Designing a nanobody against a Lacticaseibacillus paracasei prebacteriocin

A protein surface that mixes greasy and polar groups poses an awkward problem: a binder has to cover the hydrocarbon without burying charges or hydrogen-bonding groups that have no partner. The mostly helical site on this prebacteriocin from Lacticaseibacillus paracasei is such a surface, with aromatic rings and alanines close to an aspartate, an asparagine and arginines. Every structure here is a prediction, and every effect on binding is judged by computation, with nothing measured.

The target: MGGKETRLFQAIDGAYNDAAVQSDDEIKRFLFESARQLARGDRFSYVAARLDGFITSYSQVHHFQYPSALEPVYKLVAGASMRARGGGGLSVWL

The starting nanobody: QVQLQESGGGLVQAGGSLRLSCAASGRTSIISAVGWFRQAPGKEREFVATIRWSDGSTYYTDSVKGRFTISRDNAKNTVYLQMNSLKPDDTAVYYCAAPILSGVDKTGPEYYLYWGQGTQVTVSS

Co-folded model of the target and the binder:
């Protein structure tokens, strides 16, 4: 796992153990699956794009609010879903 | 990225003792805890004990409490399971495992991503 994957993994772990996150099954499941993807070697850009999309969508549904424990995760992934679609250097599949 | 290797299994008479070791290697900085599980033939894999890497806190399943002690040596990235007063019902393959995420006392095997290959413990009557 590279340096950015490790930072993202650590941010996910911190958020997962937060009491507000633990009481929200939707967030808890998404964070767990994201950690699993990183641990099995999935690309950072893929995992980051999924997390960015999830946090953005969650925020929109919940009146632009989400548990503050997600902030370190969001700071690492913000904009990743747009970059993945925009395809700078990802032209083969996007 | 994390490899776990158990050792120390064997054949022992009821009432005897064994010490199992679980050596961790690879990207050990992501290991937050180590748990021991066991699986007897024809049964589901069951939780035995866990130790948190950061503070050494422990948790045991009821059937081993008072008989088994989990401990760690952070300098060697190794966890030990001291098994005393062994019973025939303790016969199983013992696995060490590391969870995906830290900070939880999780007894379900679904919370564990990294597994050793297992070591056989056989307790004769």
């Amino acid at each position: 796992m590279g340096g950015k994957e490790t930072r993202l993994f650590q941010a996910i772990d911190g958020a997962y153990n937060d009491a507000a996150v633990q009481s929200d099954d939707e967030i808890k499941r998404f964070l767990f699956e994201s950690a699993r993807q990183l641990a099995r070697g999935d690309r950072f850009s893929y995992v980051a794009a999924r997390l960015d999309g999830f946090i953005t969508s969650y925020s929109q549904v919940h009146h632009f609010q989400y548990p503050s424990a997600l902030e370190p995760v969001y700071k690492l992934v913000a904009g990743a879903s747009m970059r993945a679609r925009g395809g700078g250097g990802l032209s083969v599949w996007l | 990225q994390v490899q776990l290797q158990e050792s120390g299994g064997g054949l022992v008479q009821a009432g005897g003792s064994l010490r199992l070791s679980c050596a961790a290697s690879g990207r050990t900085s992501i290991i937050s805890a180590v748990g021991w599980f066991r699986q007897a033939p024809g049964k589901e894999r069951e939780f035995v004990a866990t130790i948190r890497w950061s503070d050494g806190s422990t948790y045991y399943t009821d059937s081993v409490k008072g008989r088994f002690t989990i401990s760690r040596d952070n300098a060697k990235n190794t966890v030990y399971l001291q098994m005393n007063s062994l019973k025939p019902d303790d016969t199983a393959v013992y696995y060490c495992a590391a969870p995906i995420l830290s900070g939880v006392d999780k007894t379900g095997p679904e919370y564990y991503l990294y597994w050793g290959q297992g070591t056989q413990v056989t307790v004769s009557s």

Residues are numbered sequentially along each chain, without an antibody numbering scheme. Swaps are always in the nanobody, and the residues they are said to touch belong to the target. Each design is built on and compared with the baseline, the best design so far.

1. What happens with S102K and G103S in the nanobody's CDR3 loop? S102 hydrogen-bonds to target D13 through its side chain and to D13 and N17 through its backbone, while G103 grazes N17. The calculation disfavors the pair. No reliable binding pose emerges, so the contacts cannot say why this baseline fails to accommodate them.

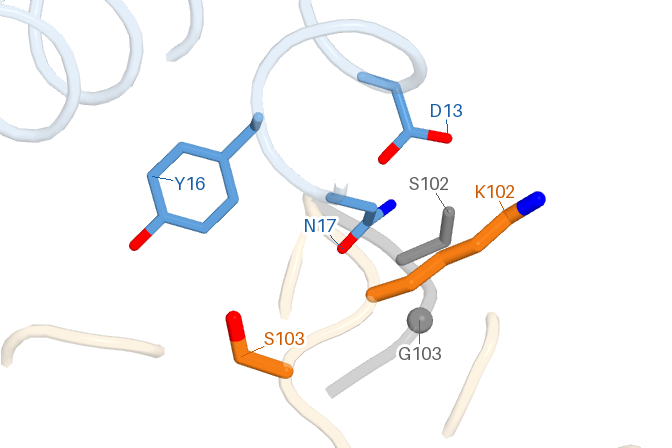
S102K and G103S beside target D13, Y16 and N17, with old side chains in gray, new ones in orange and target residues in blue. Here and below, any dashes link polar atoms that lie close in one sampled model; the text counts only contacts that most of the models share.

2. What does R27L do in CDR1, where the arginine rests against target M1? Predicted binding stays about the same. The leucine holds no consistent contact, which suggests that the arginine's contact and charge contribute little here.

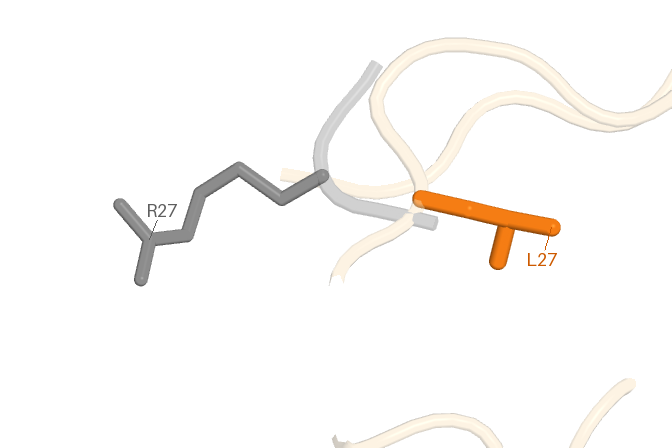
R27L, with the old binder laid onto the new pose and no target residue close enough to draw.

3. How do R27E, I100M, L101M and G103S fare together? R27 meets M1 and G103 brushes N17, while I100 lies against F32, A35 and R36, and L101 against D13, Y16, F32 and A35. The set is expected to hurt, and its placement is uncertain. Flexible methionines may fill the hydrophobic patch less snugly than branched side chains, though no swap can be singled out.

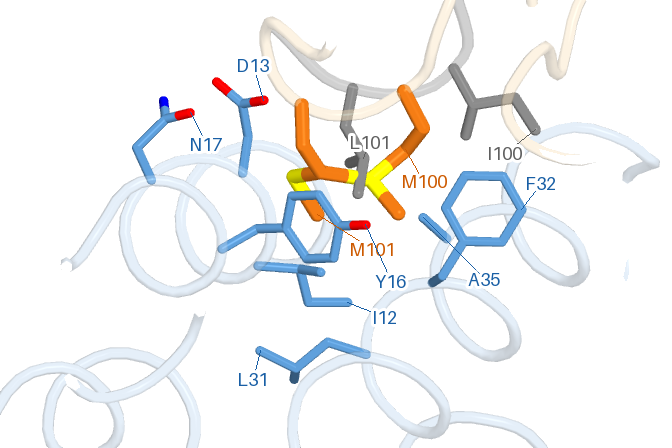
L101M and I100M near target D13, Y16, F32 and A35.

4. Does it matter if I30V trims a carbon from the CDR1 residue touching target M1? The calculation sees little difference. Valine only skims F9, so the precise size of this side chain appears unimportant in the present baseline.

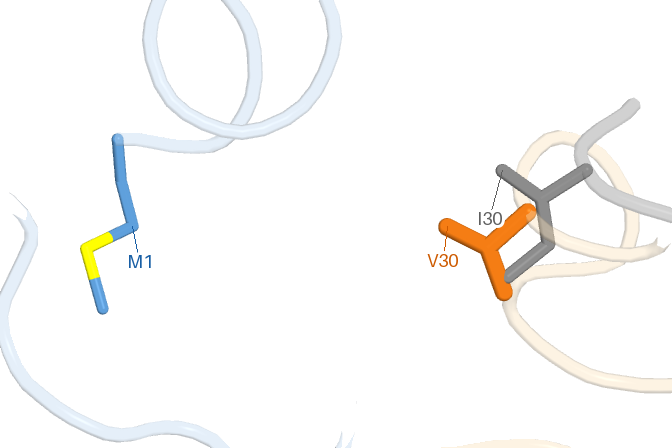
I30V with target M1.

5. What about L101E and S102T, which replace the leucine lying on Y16, F32 and A35 and the serine bonded to D13? This design is disfavored, with no dependable pose. Threonine keeps a hydroxyl, so glutamate is the likelier problem: it would bring a negative charge onto a greasy surface beside the acidic D13.

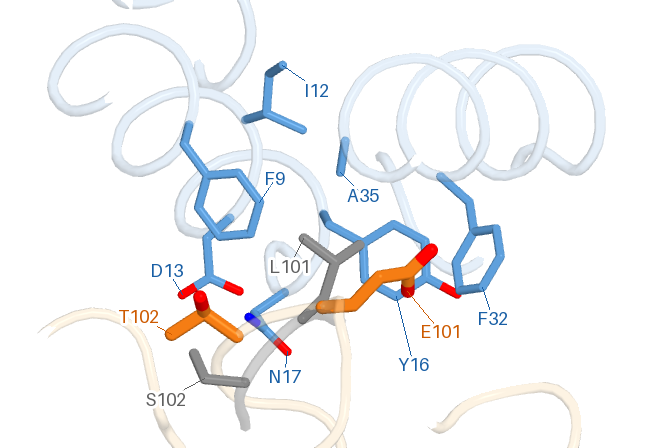
L101E and S102T laid onto the earlier pose, near target D13, Y16, N17 and F32.

6. What follows when S102A removes the hydroxyl that bonds to target D13? The swap is expected to hurt, and the model no longer places the nanobody confidently. Alanine keeps the same backbone groups, so this isolated change suggests that position 102 needs a side chain able to donate a hydrogen bond to the aspartate.

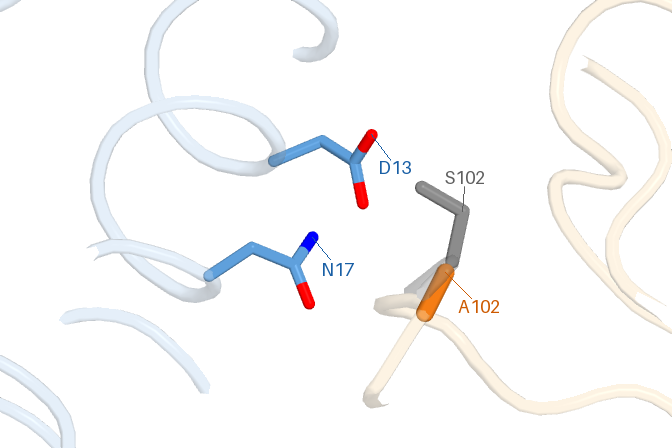
S102A beside target D13 and N17.

7. Does I31L, at a CDR1 position with no lasting target contact, change anything? The predicted result is essentially level with the baseline. Leucine also stays off the target, as might be expected when one isomer replaces another outside the interface.

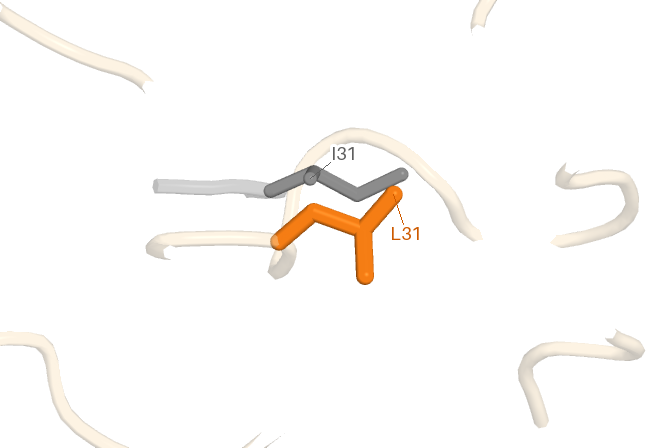
I31L, with no target residue close enough to draw.

8. How does the nanobody take R27T, L101K, V104N and Y114H? R27 touches M1, L101 covers the patch around Y16 and F32, V104 has no regular partner, and Y114 just reaches A39. The calculation disfavors the combination and finds no trustworthy pose. Burying lysine's charge in place of leucine could be costly, but the other swaps may contribute.

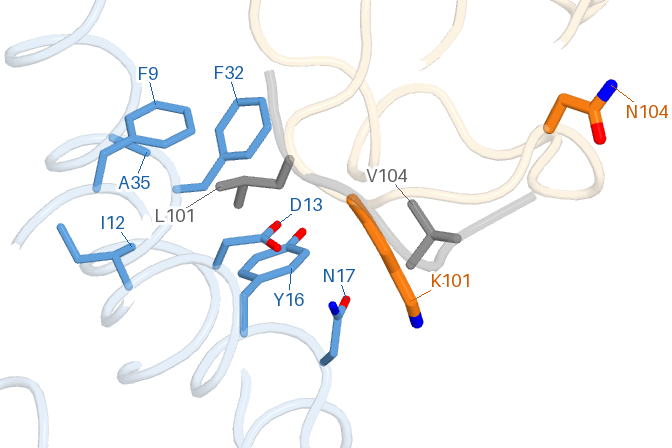
L101K and V104N near target D13, Y16, F32 and A35.

9. And L101R, S102D, E110P and L113K, all in CDR3? L101 sits on the aromatic patch, S102 bonds to D13, E110 brushes F32, and L113 leans on A39. Together they are expected to hurt, and the docking becomes uncertain. Possible causes abound: aspartate would face the like-charged D13, charges replace both leucines, and proline constrains the loop.

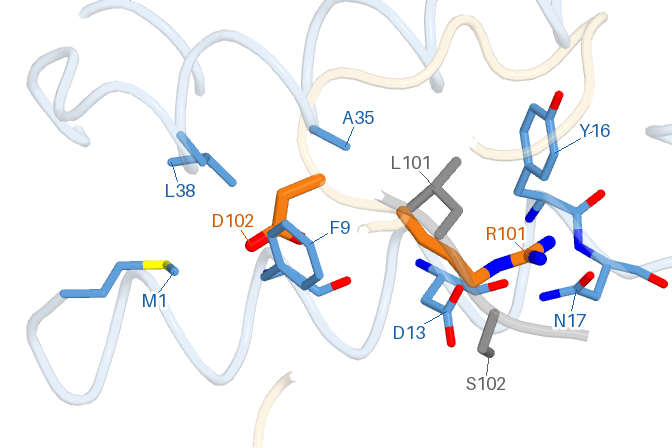
L101R and S102D laid onto the earlier pose, near target F9, D13, Y16 and N17.

10. What comes of adding bulk with G103L and L113W, where glycine grazes N17 and leucine contacts A39? The pair is disfavored. With no convincing pose, crowding is only a guess, but leucine offers N17 no polar partner and tryptophan may be too large for the space near R36 and A39.

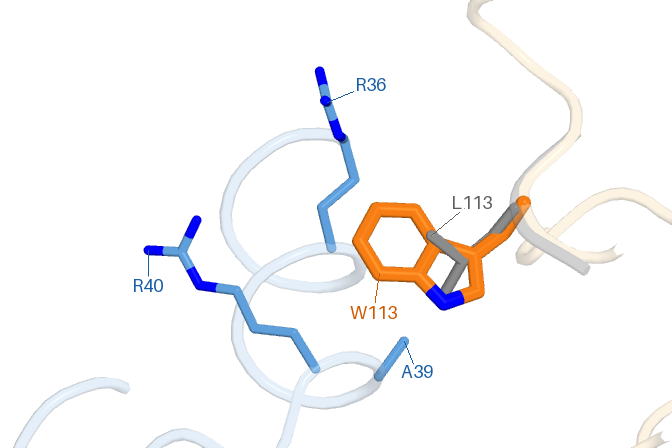
L113W beside target R36, A39 and R40.

11. How does L101E behave alongside Y114F, changing the leucine on Y16 and F32 and the tyrosine that skims A39? The calculation again prefers the baseline and cannot settle on a pose. L101E is shared with design 5, which strengthens the suspicion that an acid is unwelcome next to D13.

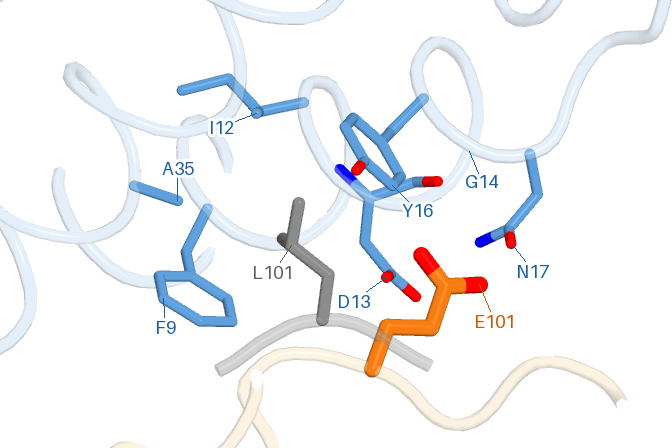
L101E laid onto the earlier pose, near target F9, D13, Y16 and A35.

12. What is the effect of I30L, L101Y, S102K and G103F? The old residues touch M1, the Y16 and F32 patch, D13 and N17, respectively. This set is expected to hurt, and no credible complex results. New rings at 101 and 103 might overfill the loop's contact face, although their effects cannot be separated from the rest.

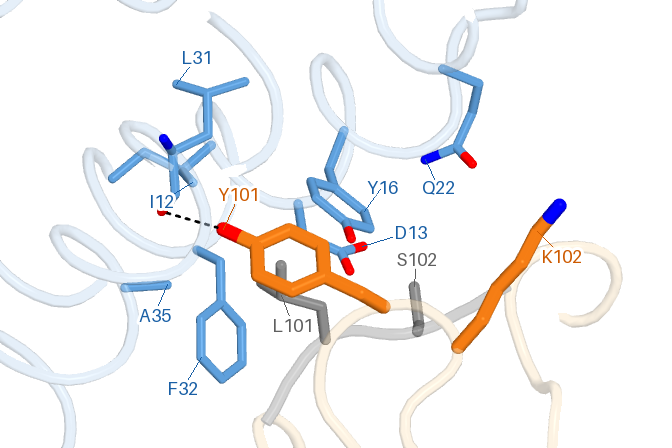
L101Y and S102K near target D13, Y16, F32 and A35.

13. What if I31L, away from the target, joins S102G, at the serine bonded to D13? The design is disfavored and lacks a reliable pose. Since I31L alone made little difference, glycine is the probable cause. Like alanine, it offers D13 no side-chain partner, and it may also loosen the loop.

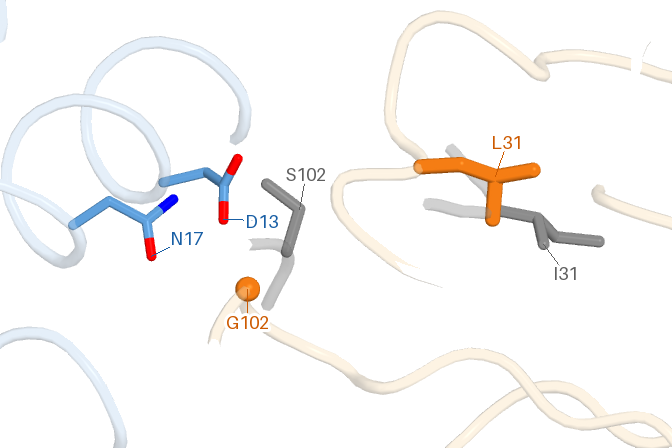
S102G and I31L, with target D13 and N17.

14. Where do I30L, I100S, L101I and S102A lead? I30 meets M1, I100 and L101 share F32 and A35, and S102 bonds to D13. The calculation disfavors them, leaving the binding mode unresolved. S102A was enough to do that alone, so little can be learned about the others, though serine at 100 would give up hydrophobic surface.

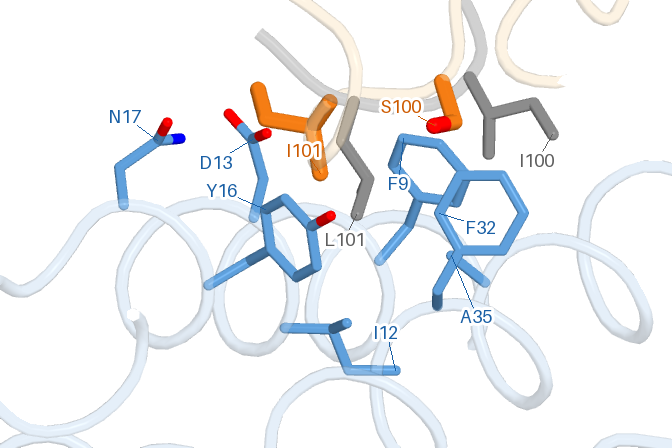
L101I and I100S laid onto the earlier pose, near target Y16, F32 and A35.

15. Does G108R matter, at a CDR3 glycine that makes no sustained target contact? It is expected to help, and this design becomes the baseline. The arginine has no steady partner either, so direct contacts do not explain the gain. Replacing a flexible glycine may bias the loop's shape. Elsewhere in the new model, nanobody R27, G103 and Y114 now form hydrogen bonds to the target.

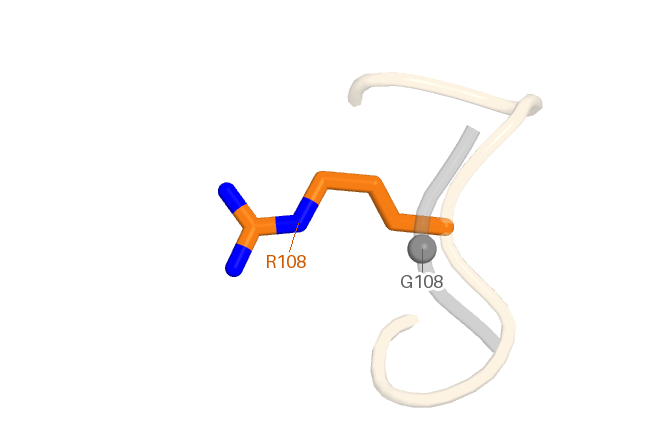
G108R, with no target residue close enough to draw.

16. What do S102T and Y114W do, now that the serine's side chain bonds to D13 and N17 and the tyrosine to the backbone of A39? The calculation rates them about even with the baseline, and they are not kept. Threonine retains the bonds to D13 but loses N17, while tryptophan rests on A39 without a hydrogen bond. The preserved hydroxyl plausibly explains why threonine is tolerated.

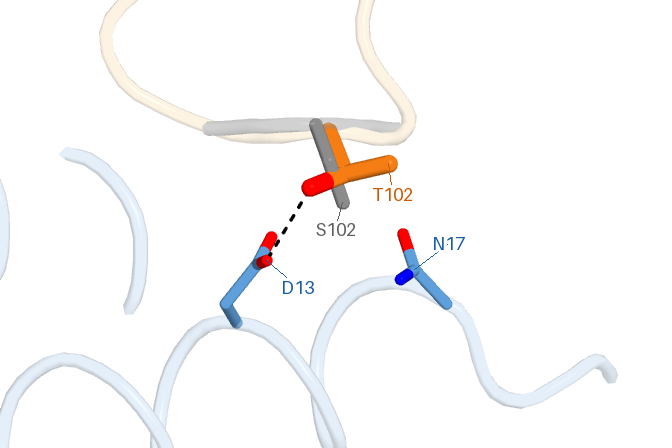
S102T beside target D13 and N17.

17. What about combining R27L, S102K, G103S and L113V? R27 touches M1 and hydrogen-bonds to its backbone and to T6, S102 bonds to D13 and N17, the G103 backbone bonds to N17, and L113 contacts A39. The calculation strongly favors this design, making it the baseline. K102 keeps the backbone bond to D13, lies against it and forms a salt bridge, while S103 hydrogen-bonds to N17 and touches Y16. L27 rests on M1 and V113 on R36. Nanobody I30 also gains F9 and A39, and I100 gains A39. The lysine and serine seem to share the polar work, each with its own partner. Yet the same pair was disfavored in design 1, so its value apparently depends on R108, L27 or V113, and no single swap earns the credit.

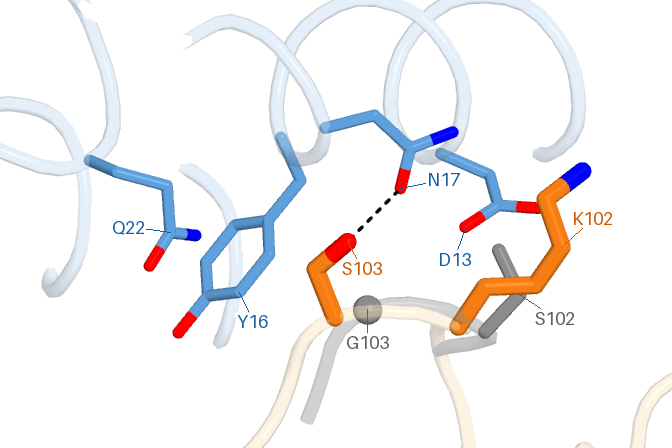
S102K and G103S with target D13, Y16, N17 and Q22.

18. How do P99N, L101F, S103G and V104S compare? P99 has no regular contact, L101 now spans F9, D13, Y16, F32 and A35, S103 bonds to N17, and V104 lies on Y16 and F32. They are expected to hurt badly, and a confident pose is lost. The set removes a rigid proline, a hydroxyl and a hydrophobic contact while enlarging residue 101, any of which could unsettle the loop.

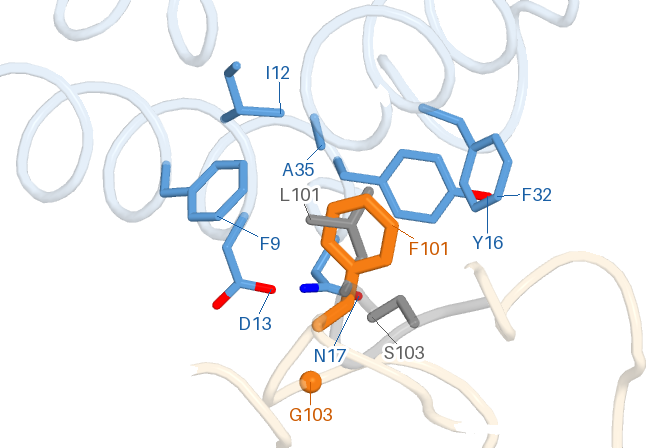
L101F and S103G near target F9, Y16, N17 and F32.

19. What happens with K106V and Y114F, where the lysine has no steady partner and the tyrosine bonds to the backbone of A39? The calculation favors the pair, and both are kept. F114 lies against A39, while V106 stays off the target. A plain ring may suit the alanine's methyl group, or valine may influence the loop's shape, but the two effects are not separated.

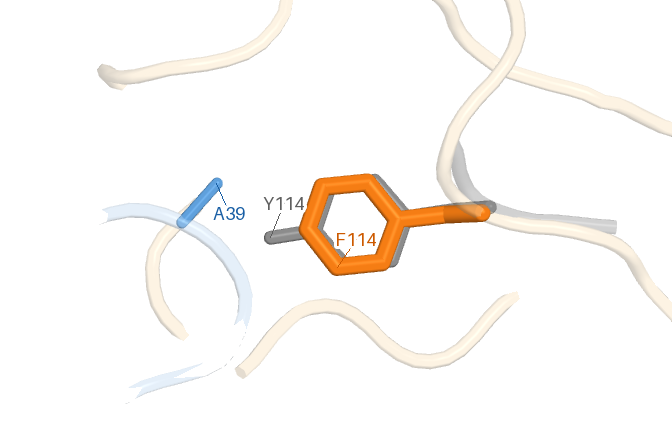
Y114F beside target A39.

Design 19 is the best overall, with a confidently modelled interface, and the calculation favors it over the start by a wide margin. It carries R27L, S102K, G103S, K106V, G108R, L113V and Y114F.

Its sequence: QVQLQESGGGLVQAGGSLRLSCAASGLTSIISAVGWFRQAPGKEREFVATIRWSDGSTYYTDSVKGRFTISRDNAKNTVYLQMNSLKPDDTAVYYCAAPILKSVDVTRPEYYVFWGQGTQVTVSS

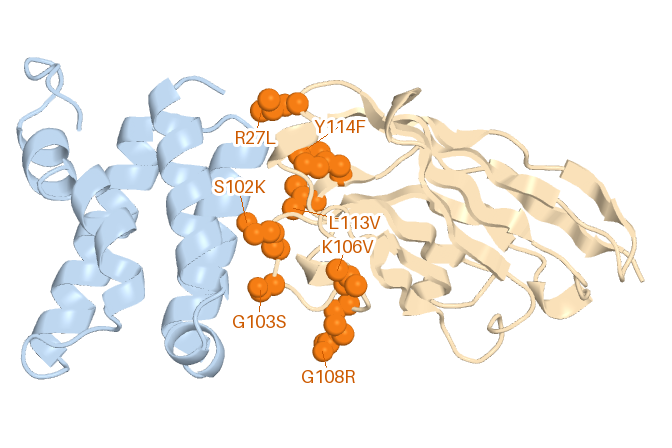
The final complex, with the target in pale blue, the nanobody in pale orange and side chains that differ from the start as orange spheres.

The predictions favor a CDR3 that covers the target's hydrophobic patch with branched, nonpolar side chains. Nanobody I100 and L101 share target F9, F32 and A35, with L101 also reaching Y16, and V104 and Y111 add cover on F32. Every design that changed L101 was disfavored, although each carried other swaps too. Around this core, nanobody L27 and I30 meet target M1, V113 meets R36, F114 meets A39, and Q1 hydrogen-bonds to the target's backbone.

At the polar edge, the predictions favor a donor for target D13 at position 102. Serine, threonine and lysine can each serve in a suitable background, and the best design pairs lysine with S103 bonding to N17. R108 is favored too, despite having no steady contact. The changes to avoid, as far as these predictions show, are alanine or glycine at 102, charges or large rings at 101, acids facing D13, and added bulk at 103 and 113 together.